# Nanobody against the DUF5659 domain-containing protein: variant notes

Target, DUF5659 domain-containing protein (Thermodesulfobacteriota): MEPQWLYTQLSIVAERLGIALLETNLKHEKPPVKSGICKIGRRYIVITDRQDPIEKRIDLLASCLKLHDLNHVYLLPKIRDFLDRQ

Starting nanobody (VHH), numbered sequentially along the chain: EVQLVESGGGLVQPGGSLRLSCAASGFTGSSLFMAWFRQAPGKEREGVSGIITSTGSTYYADSVKGRFTISSDNAKNTVYLQMNSLRPEDTAVYYCARPGRDDSSGYPGWISFYWGKGTLVTVSS

A model of the two together, with the target as the first chain:
Amino acid sequence: MEPQWLYTQLSIVAERLGIALLETNLKHEKPPVKSGICKIGRRYIVITDRQDPIEKRIDLLASCLKLHDLNHVYLLPKIRDFLDRQ
Amino acid sequence: EVQLVESGGGLVQPGGSLRLSCAASGFTGSSLFMAWFRQAPGKEREGVSGIITSTGSTYYADSVKGRFTISSDNAKNTVYLQMNSLRPEDTAVYYCARPGRDDSSGYPGWISFYWGKGTLVTVSS
Repeated sequence: MEPQWLYTQLSIVAERLGIALLETNLKHEKPPVKSGICKIGRRYIVITDRQDPIEKRIDLLASCLKLHDLNHVYLLPKIRDFLDRQ
Repeated sequence: EVQLVESGGGLVQPGGSLRLSCAASGFTGSSLFMAWFRQAPGKEREGVSGIITSTGSTYYADSVKGRFTISSDNAKNTVYLQMNSLRPEDTAVYYCARPGRDDSSGYPGWISFYWGKGTLVTVSS
């Protein structure tokens, strides 16, 4: 499965779930900004560093998606299989 | 030097209004997500409202929907919380927050916020 396509598909699911996905270059942020997941009320926020390997960005986004109830969310079969193996 | 400085708190009667401001300074780079939290005595800090400053997308806790409005002035790195129809249960210290802080006390992959000092809102019945 092509990594950029997978990231794009996960990003689409995140948007439908109301996850705030923030993509930026973190190396020059002051104060330092760590990539990761946080929560405000019911809303999850994922901050990714564009300079990280795409596999790390995929894993972070997938970890956030798995915190949600996906049983009633349409997912492409390949995406559901990927998330189930996580 | 990072600063988030809240202002606009005070004493107000039920049904009244207040406008909170949060001026952010010492941050470089792009605007991110900005949020308001509150903490009442004896309670956990809870999320009130948030805004993605680049898109203007907003979020509200159910308890404040229709009464509170978040907005931003990106040129001034400032976010606002307009609080209308205030109730005694809105009494709390209100904090401005910006995500991206390391939270090694929690779970791997989780991050926390840079917090302001807070501004007290008292709604007396």

The structures and binding effects described here are believable, but all of them were computed and none was measured.

1. The first variant carried G29S in CDR1 and D102N in CDR3. In the parent sequence, G29 only grazed the target's E29, while D102 lay against the target's K34 and formed a salt bridge with it. Predicted affinity stayed level, so the parent sequence was kept. S29 found no lasting contact, and N102 retained just a slight touch on K34. Asparagine is similar in size to aspartate but uncharged, which accounts for the missing salt bridge. That bridge probably added little to the predicted binding, although the paired mutation could have masked a small cost.

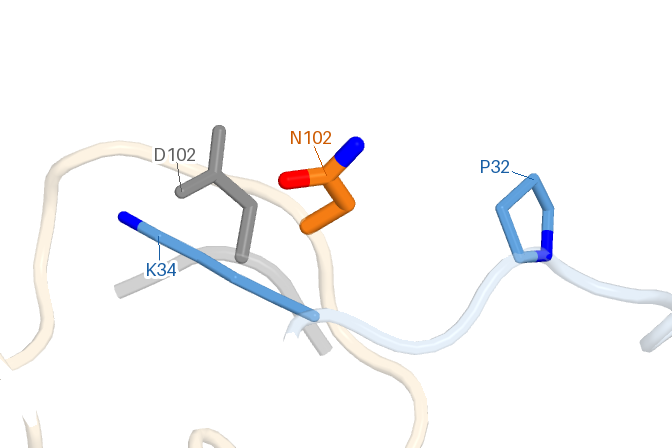
D102N near target residues P32 and K34, with the old side chain in gray, the new one in orange and the target's residues in blue. In every panel, a dashed line is a polar contact in that particular model; the text goes by what most predictions agree on, which may be fewer bonds.

2. Next came L32K in CDR1 together with Y59R in CDR2. L32 had made light contact with the target's L22, T24 and V33, and Y59 had packed on its R43. The pair left predicted affinity about where it was, and the parent sequence did not change. K32 formed a salt bridge with the target's E29, a natural match of opposite charges. R59 lay across A20, I40, R43 and I45, and the binder's W110 also reached K39. A likely reason for the lack of gain is that R59 brought a positive charge up to R43, offsetting the benefit at E29, but the two mutations were not tested apart.

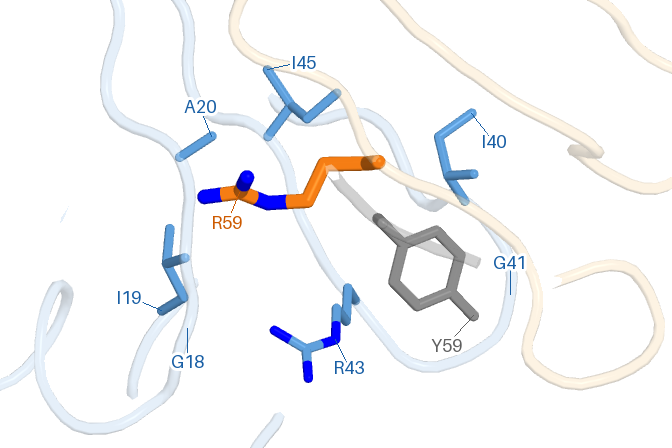
Y59R with target residues G18, I19, A20, I40, G41, R43 and I45.

3. This variant combined G29R in CDR1 with G100Y in CDR3. G29 had scarcely met the target's E29, whereas G100 paired backbone to backbone with K34. Predicted affinity fell, and the mutations were not carried forward. R29 held no steady contact despite its charge. Y100 only skimmed P32, V33 and K34, and the backbone pairing at this position was gone. Elsewhere, the backbone of S105 bonded to K34 and P108 packed on S63, while D62 lost its salt bridge with R42. The bulk of tyrosine probably did not fit where glycine had let the two backbones meet, though R29 may have contributed.

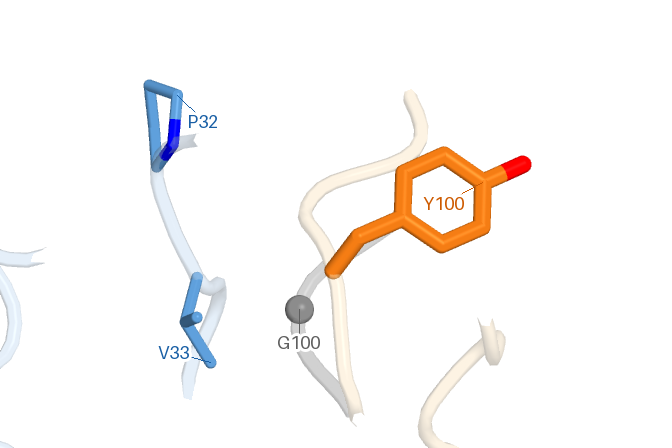
G100Y beside target residues P32 and V33.

4. P99Q, in CDR3, was tried alone. P99 had packed on the target's I47. Predicted affinity rose, and the variant became the new parent sequence. Q99 kept the contact with I47, added V33, and used its side chain to hydrogen-bond to the backbone of K34. This came despite the loss of F27's packing on P31 and of the salt bridge between D62 and R42. Proline's side chain cannot hydrogen-bond and glutamine's can, which is the simplest explanation for the gain.

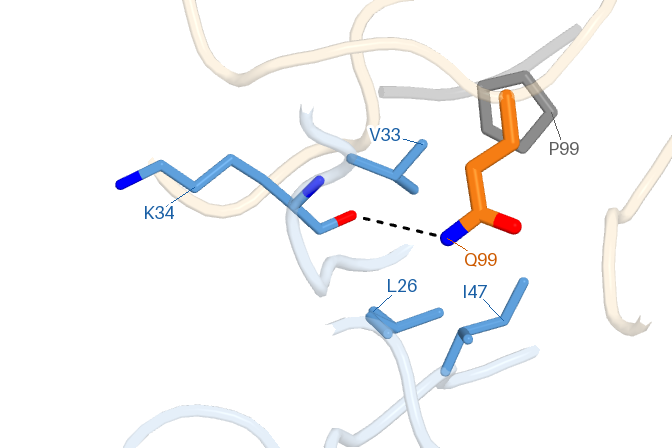
P99Q with target residues L26, V33, K34 and I47.

5. F27H changed a CDR1 residue at the edge of the interface, where F27 lightly touched the target's K30 and P31. There was no real shift in predicted affinity, and the parent sequence stood. H27 made no lasting contact, while the backbone of W110 gained a hydrogen bond to K34. The phenylalanine had so little contact to lose that its replacement probably mattered little.

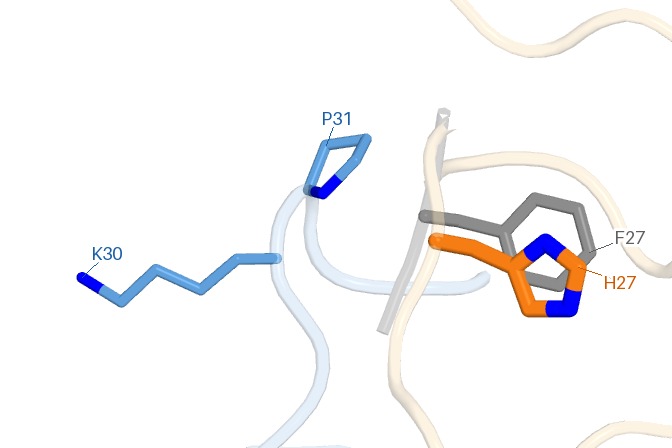
F27H near target residues K30 and P31.

6. Three mutations arrived together: L32F in CDR1, and G100L and Y114F in CDR3. L32 had packed on the target's E29, G100 had paired backbone to backbone with K34, and Y114 had rested on P31. Predicted affinity dropped steeply, and the parent sequence was retained. The model did not settle on a reliable placement for this variant, so its contacts cannot be read. Leucine at 100, like the tyrosine tried there before, put bulk in place of glycine and is a reasonable suspect, but the variant cannot separate its effect from the other two.

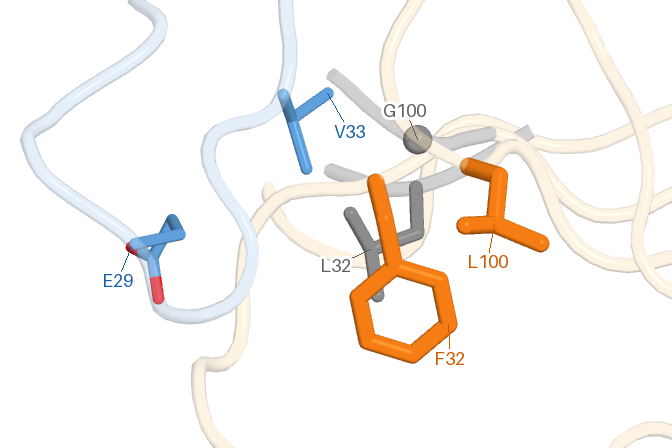
G100L and L32F with target residues E29 and V33.

7. Here Q99K and I111V were both made in CDR3. Q99 packed on the target's V33 and I47 and hydrogen-bonded to the backbone of K34. I111 sat on G36, I37, C38 and I47 and paired with I37 through the backbone. The result was a large fall in predicted affinity, and neither mutation was kept. Again no trustworthy pose emerged. K99 would bring a positive charge close to the target's own K34, and V111 is smaller than isoleucine. Either could have hurt, and the pairing hides which did.

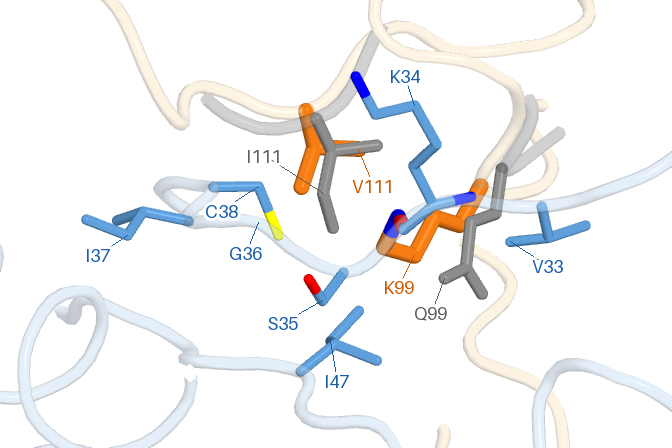
I111V and Q99K with target residues V33, K34, S35, G36, I37, C38 and I47.

8. T28V in CDR1 was joined by F113R in CDR3. T28 had paired backbone to backbone with the target's K30, and F113 had packed on C38. Predicted affinity went down, leaving the parent sequence in place. V28 merely brushed E29 and K30, and R113 had no steady partner. D102 also came away from K34, and I111 from I37. Replacing an aromatic ring with a charged chain beside C38 plausibly weakened the greasy contact there, although the change at 28 may share the blame.

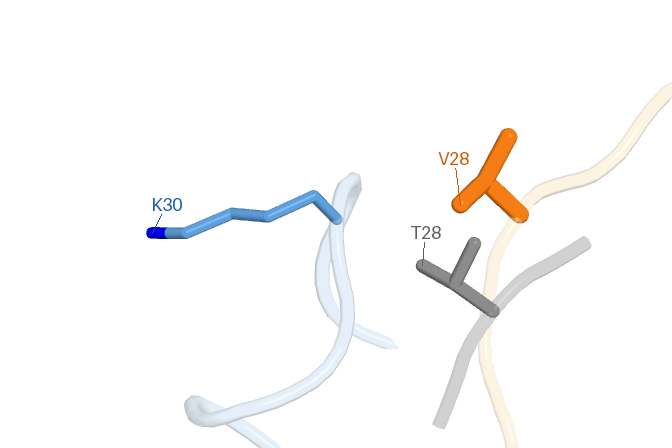
T28V near target residue K30.

9. The mutations were S57T in CDR2, and G109E and I111M in CDR3. S57 had no steady contact with the target. G109 paired with I37 through the backbone, and I111 did the same while packing on G36, I37, C38 and I47. Predicted affinity improved, and all three mutations entered the parent sequence. E109 kept its backbone pairing and added side-chain packing on I37 and S63. M111 preserved every contact of the isoleucine, T57 still touched nothing lasting, and the backbone of W110 bonded to K34. The extra reach of glutamate over glycine is the most visible gain, but the credit cannot be divided with certainty.

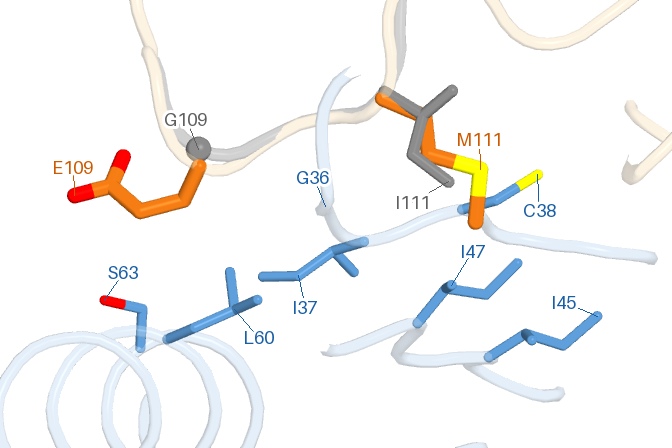
I111M and G109E with target residues G36, I37, C38, I45, I47, L60 and S63.

10. Q99A and M111L returned to two CDR3 positions. Q99 was packing on the target's V33 and hydrogen-bonding to the backbone of K34, while M111 covered G36, I37, C38 and I47 and paired with I37. Predicted affinity fell heavily, and the parent sequence was unchanged. A99 only grazed V33 and I47. L111 kept all the methionine's contacts and added S35. F27, T28 and F37 gained contacts with P31, K30 and I40 respectively, but G47 lost its backbone pairing with G41, R101 its packing on P32, and W110 its bond to K34. Alanine's short, nonpolar side chain cannot replace glutamine's hydrogen bond, so position 99 is the likelier source of the loss.

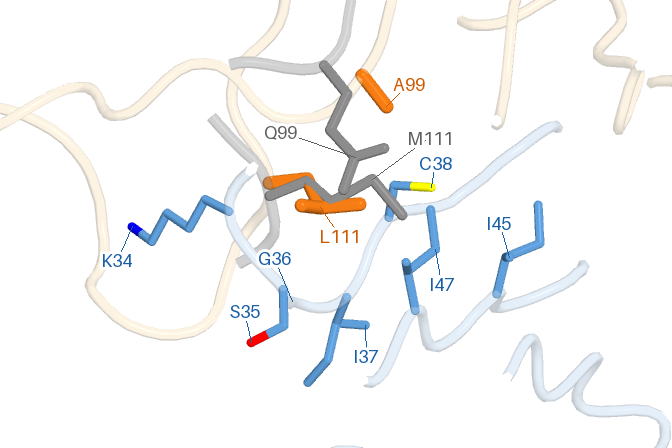
M111L and Q99A with target residues K34, S35, G36, I37, C38, I45 and I47.

11. This variant paired S31K in CDR1 with G50L in CDR2. The backbone of S31 had bonded to the target's E29, and G50 had just met I40. Predicted affinity was essentially flat, so nothing was carried forward. K31 found no lasting contact, even with an acidic residue nearby. L50 packed on I40, as a greasy side chain might, but F33 moved off C38, I40 and I45 and onto L22 and T24. One greasy contact seems to have been exchanged for another.

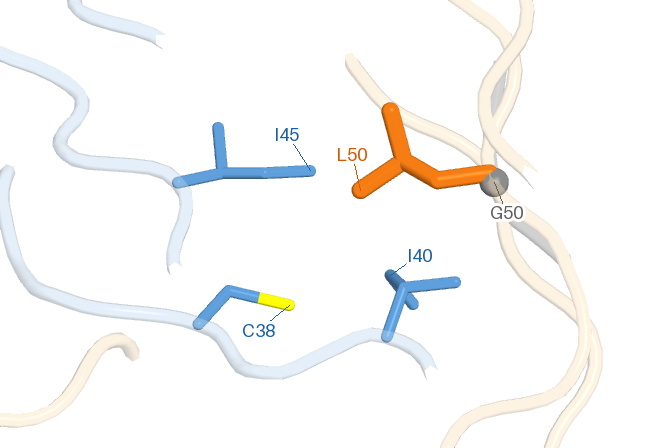
G50L with target residues C38, I40 and I45.

12. Y107G and S112A both fell in CDR3. Y107 had no steady contact, and S112 lightly touched the target's K34. Predicted affinity rose, and both mutations joined the parent sequence. G107 now brushed K34, A112 packed on it, and W110 gave up its contact with C38. These small changes do not fully explain the gain, nor do they show which mutation produced it.

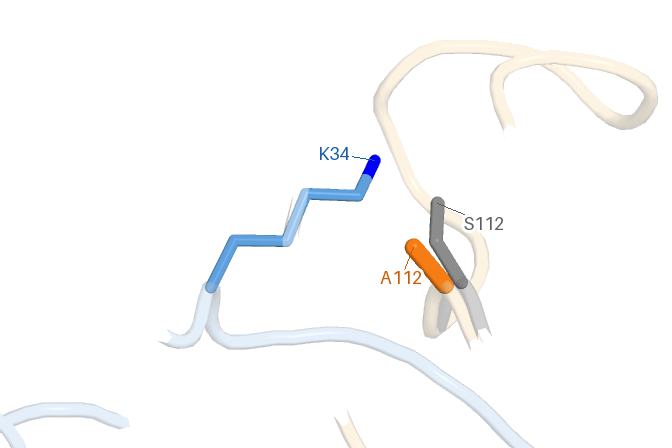
S112A near target residue K34.

13. S31F was a single mutation in CDR1, at the residue whose backbone bonded to the target's E29. Predicted affinity did not move appreciably, and the parent sequence was kept. F31 lost the backbone bond and only skimmed E29. An aromatic ring has no charge to offer an acidic residue, which may be why the added size brought no benefit.

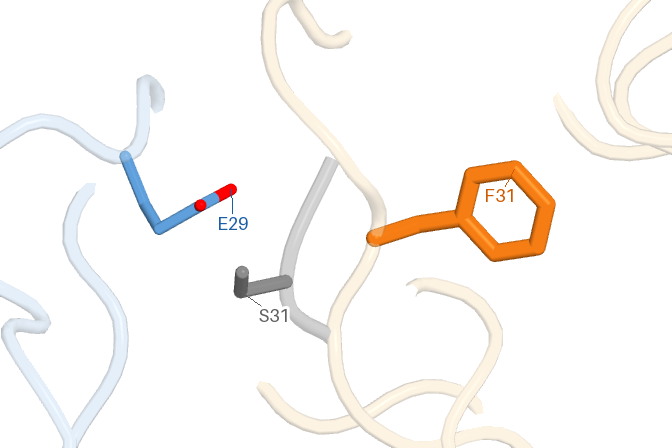
S31F beside target residue E29.

14. M34A in CDR1 and S54R in CDR2 replaced two residues that had no steady contact with the target. Predicted affinity climbed, and the pair became part of the parent sequence. A34 still touched nothing lasting, but R54 formed a salt bridge with E29 and a hydrogen bond to T24. Around them, F27 packed on P31, S30 paired with K30 through the backbone and L32 reached I47, while V2, T28 and F33 lost contacts with P31, K30 and I40. The attraction between arginine and glutamate is the likeliest reason, though a contribution from M34A cannot be excluded.

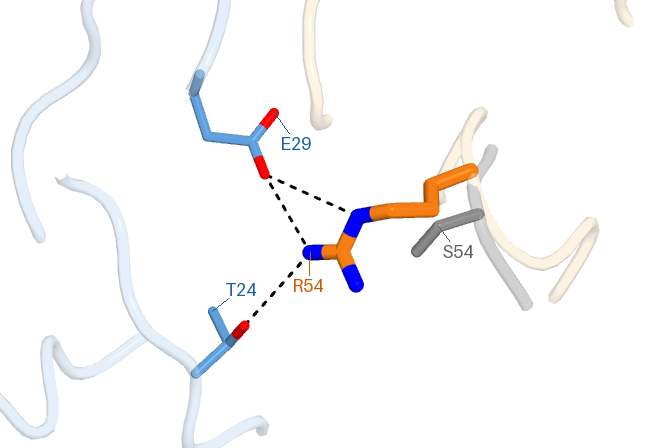
S54R with target residues T24 and E29.

15. G50D put an acidic residue in CDR2 where glycine had barely met the target's I40. Predicted affinity declined, and the mutation was dropped. D50 did form a salt bridge with R43 and packed on both R43 and I40. V2 and T28 also gained contacts, but S30 lost its pairing with K30, G47 its pairing with G41, and R54 its hydrogen bond to T24. The new charge attraction apparently did not repay those losses.

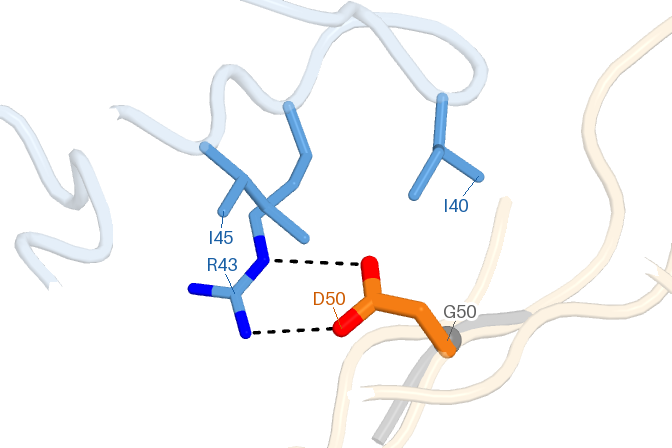
G50D with target residues I40, R43 and I45.

16. G29Q in CDR1 was combined with M111Y in CDR3. G29 had lightly touched the target's K30 and P31, while M111 packed on G36, I37, C38, I45 and I47 and paired with I37. Predicted affinity fell sharply, and the parent sequence remained as it was. Neither Q29 nor Y111 held a steady contact. F37 and D102 picked up C38 and K34, but S30, L32 and R54 each lost a contact. Tyrosine is bulkier and more polar than methionine and probably did not suit this greasy site, although Q29 was changed at the same time.

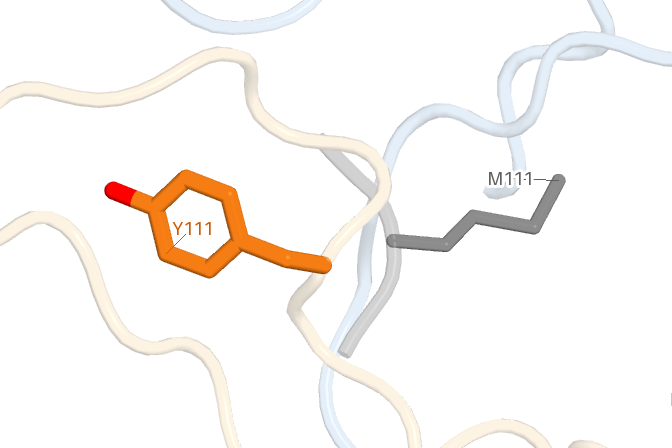
M111Y, with no target residue close enough to be drawn.

The best design overall was the variant from paragraph 14, with a predicted affinity far above that of the starting nanobody. It combined M34A, S54R, S57T, P99Q, Y107G, G109E, I111M and S112A.

Final nanobody: EVQLVESGGGLVQPGGSLRLSCAASGFTGSSLFAAWFRQAPGKEREGVSGIITRTGTTYYADSVKGRFTISSDNAKNTVYLQMNSLRPEDTAVYYCARQGRDDSSGGPEWMAFYWGKGTLVTVSS

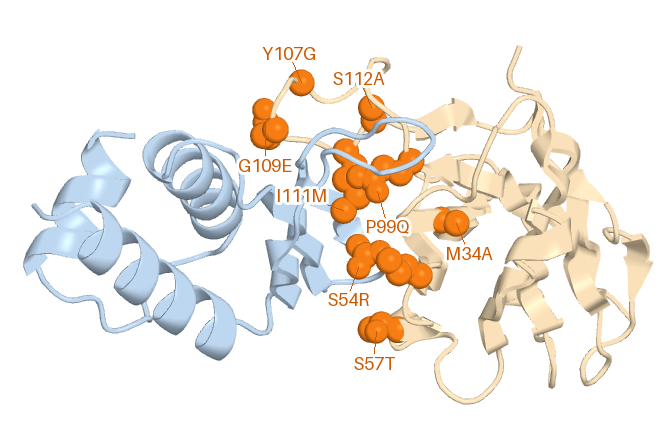
The whole final complex, with the target in pale blue, the binder in pale orange and the side chains that differ from the start as orange spheres.

## What this target wants from a binder

The predictions favor a CDR3 that runs along the target's K34 to C38, joining it through the backbone and covering its greasy surface. Position 111 needs a flexible or branched greasy side chain: isoleucine and methionine both served, while tyrosine lost the site. Valine and leucine appeared only in poor variants that also altered position 99, so they remain unresolved. W110, on I37, Y44 and L67, and F33, on C38, I45 and I47, supply aromatic packing but were never mutated. F113 covers C38, and arginine there coincided with a loss.

Position 99 favors glutamine, which can pack on V33 and hydrogen-bond to the backbone of K34. Lysine and alanine both accompanied large losses, though never alone. Glycine looks best at 100, where tyrosine and leucine each came with a decline. Glutamate is a promising choice at 109.

In CDR2, arginine at 54 suits the target's acidic E29. Position 50 gained nothing from leucine and lost with aspartate, even though the latter formed a salt bridge. The outer CDR1 positions are more forgiving: changes at 27 and 31 had little predicted effect.

The main things to avoid are bulk where the backbones meet, polar or charged groups over the greasy strands, and the assumption that any new contact is a gain. Several variants added contacts without any rise in predicted affinity.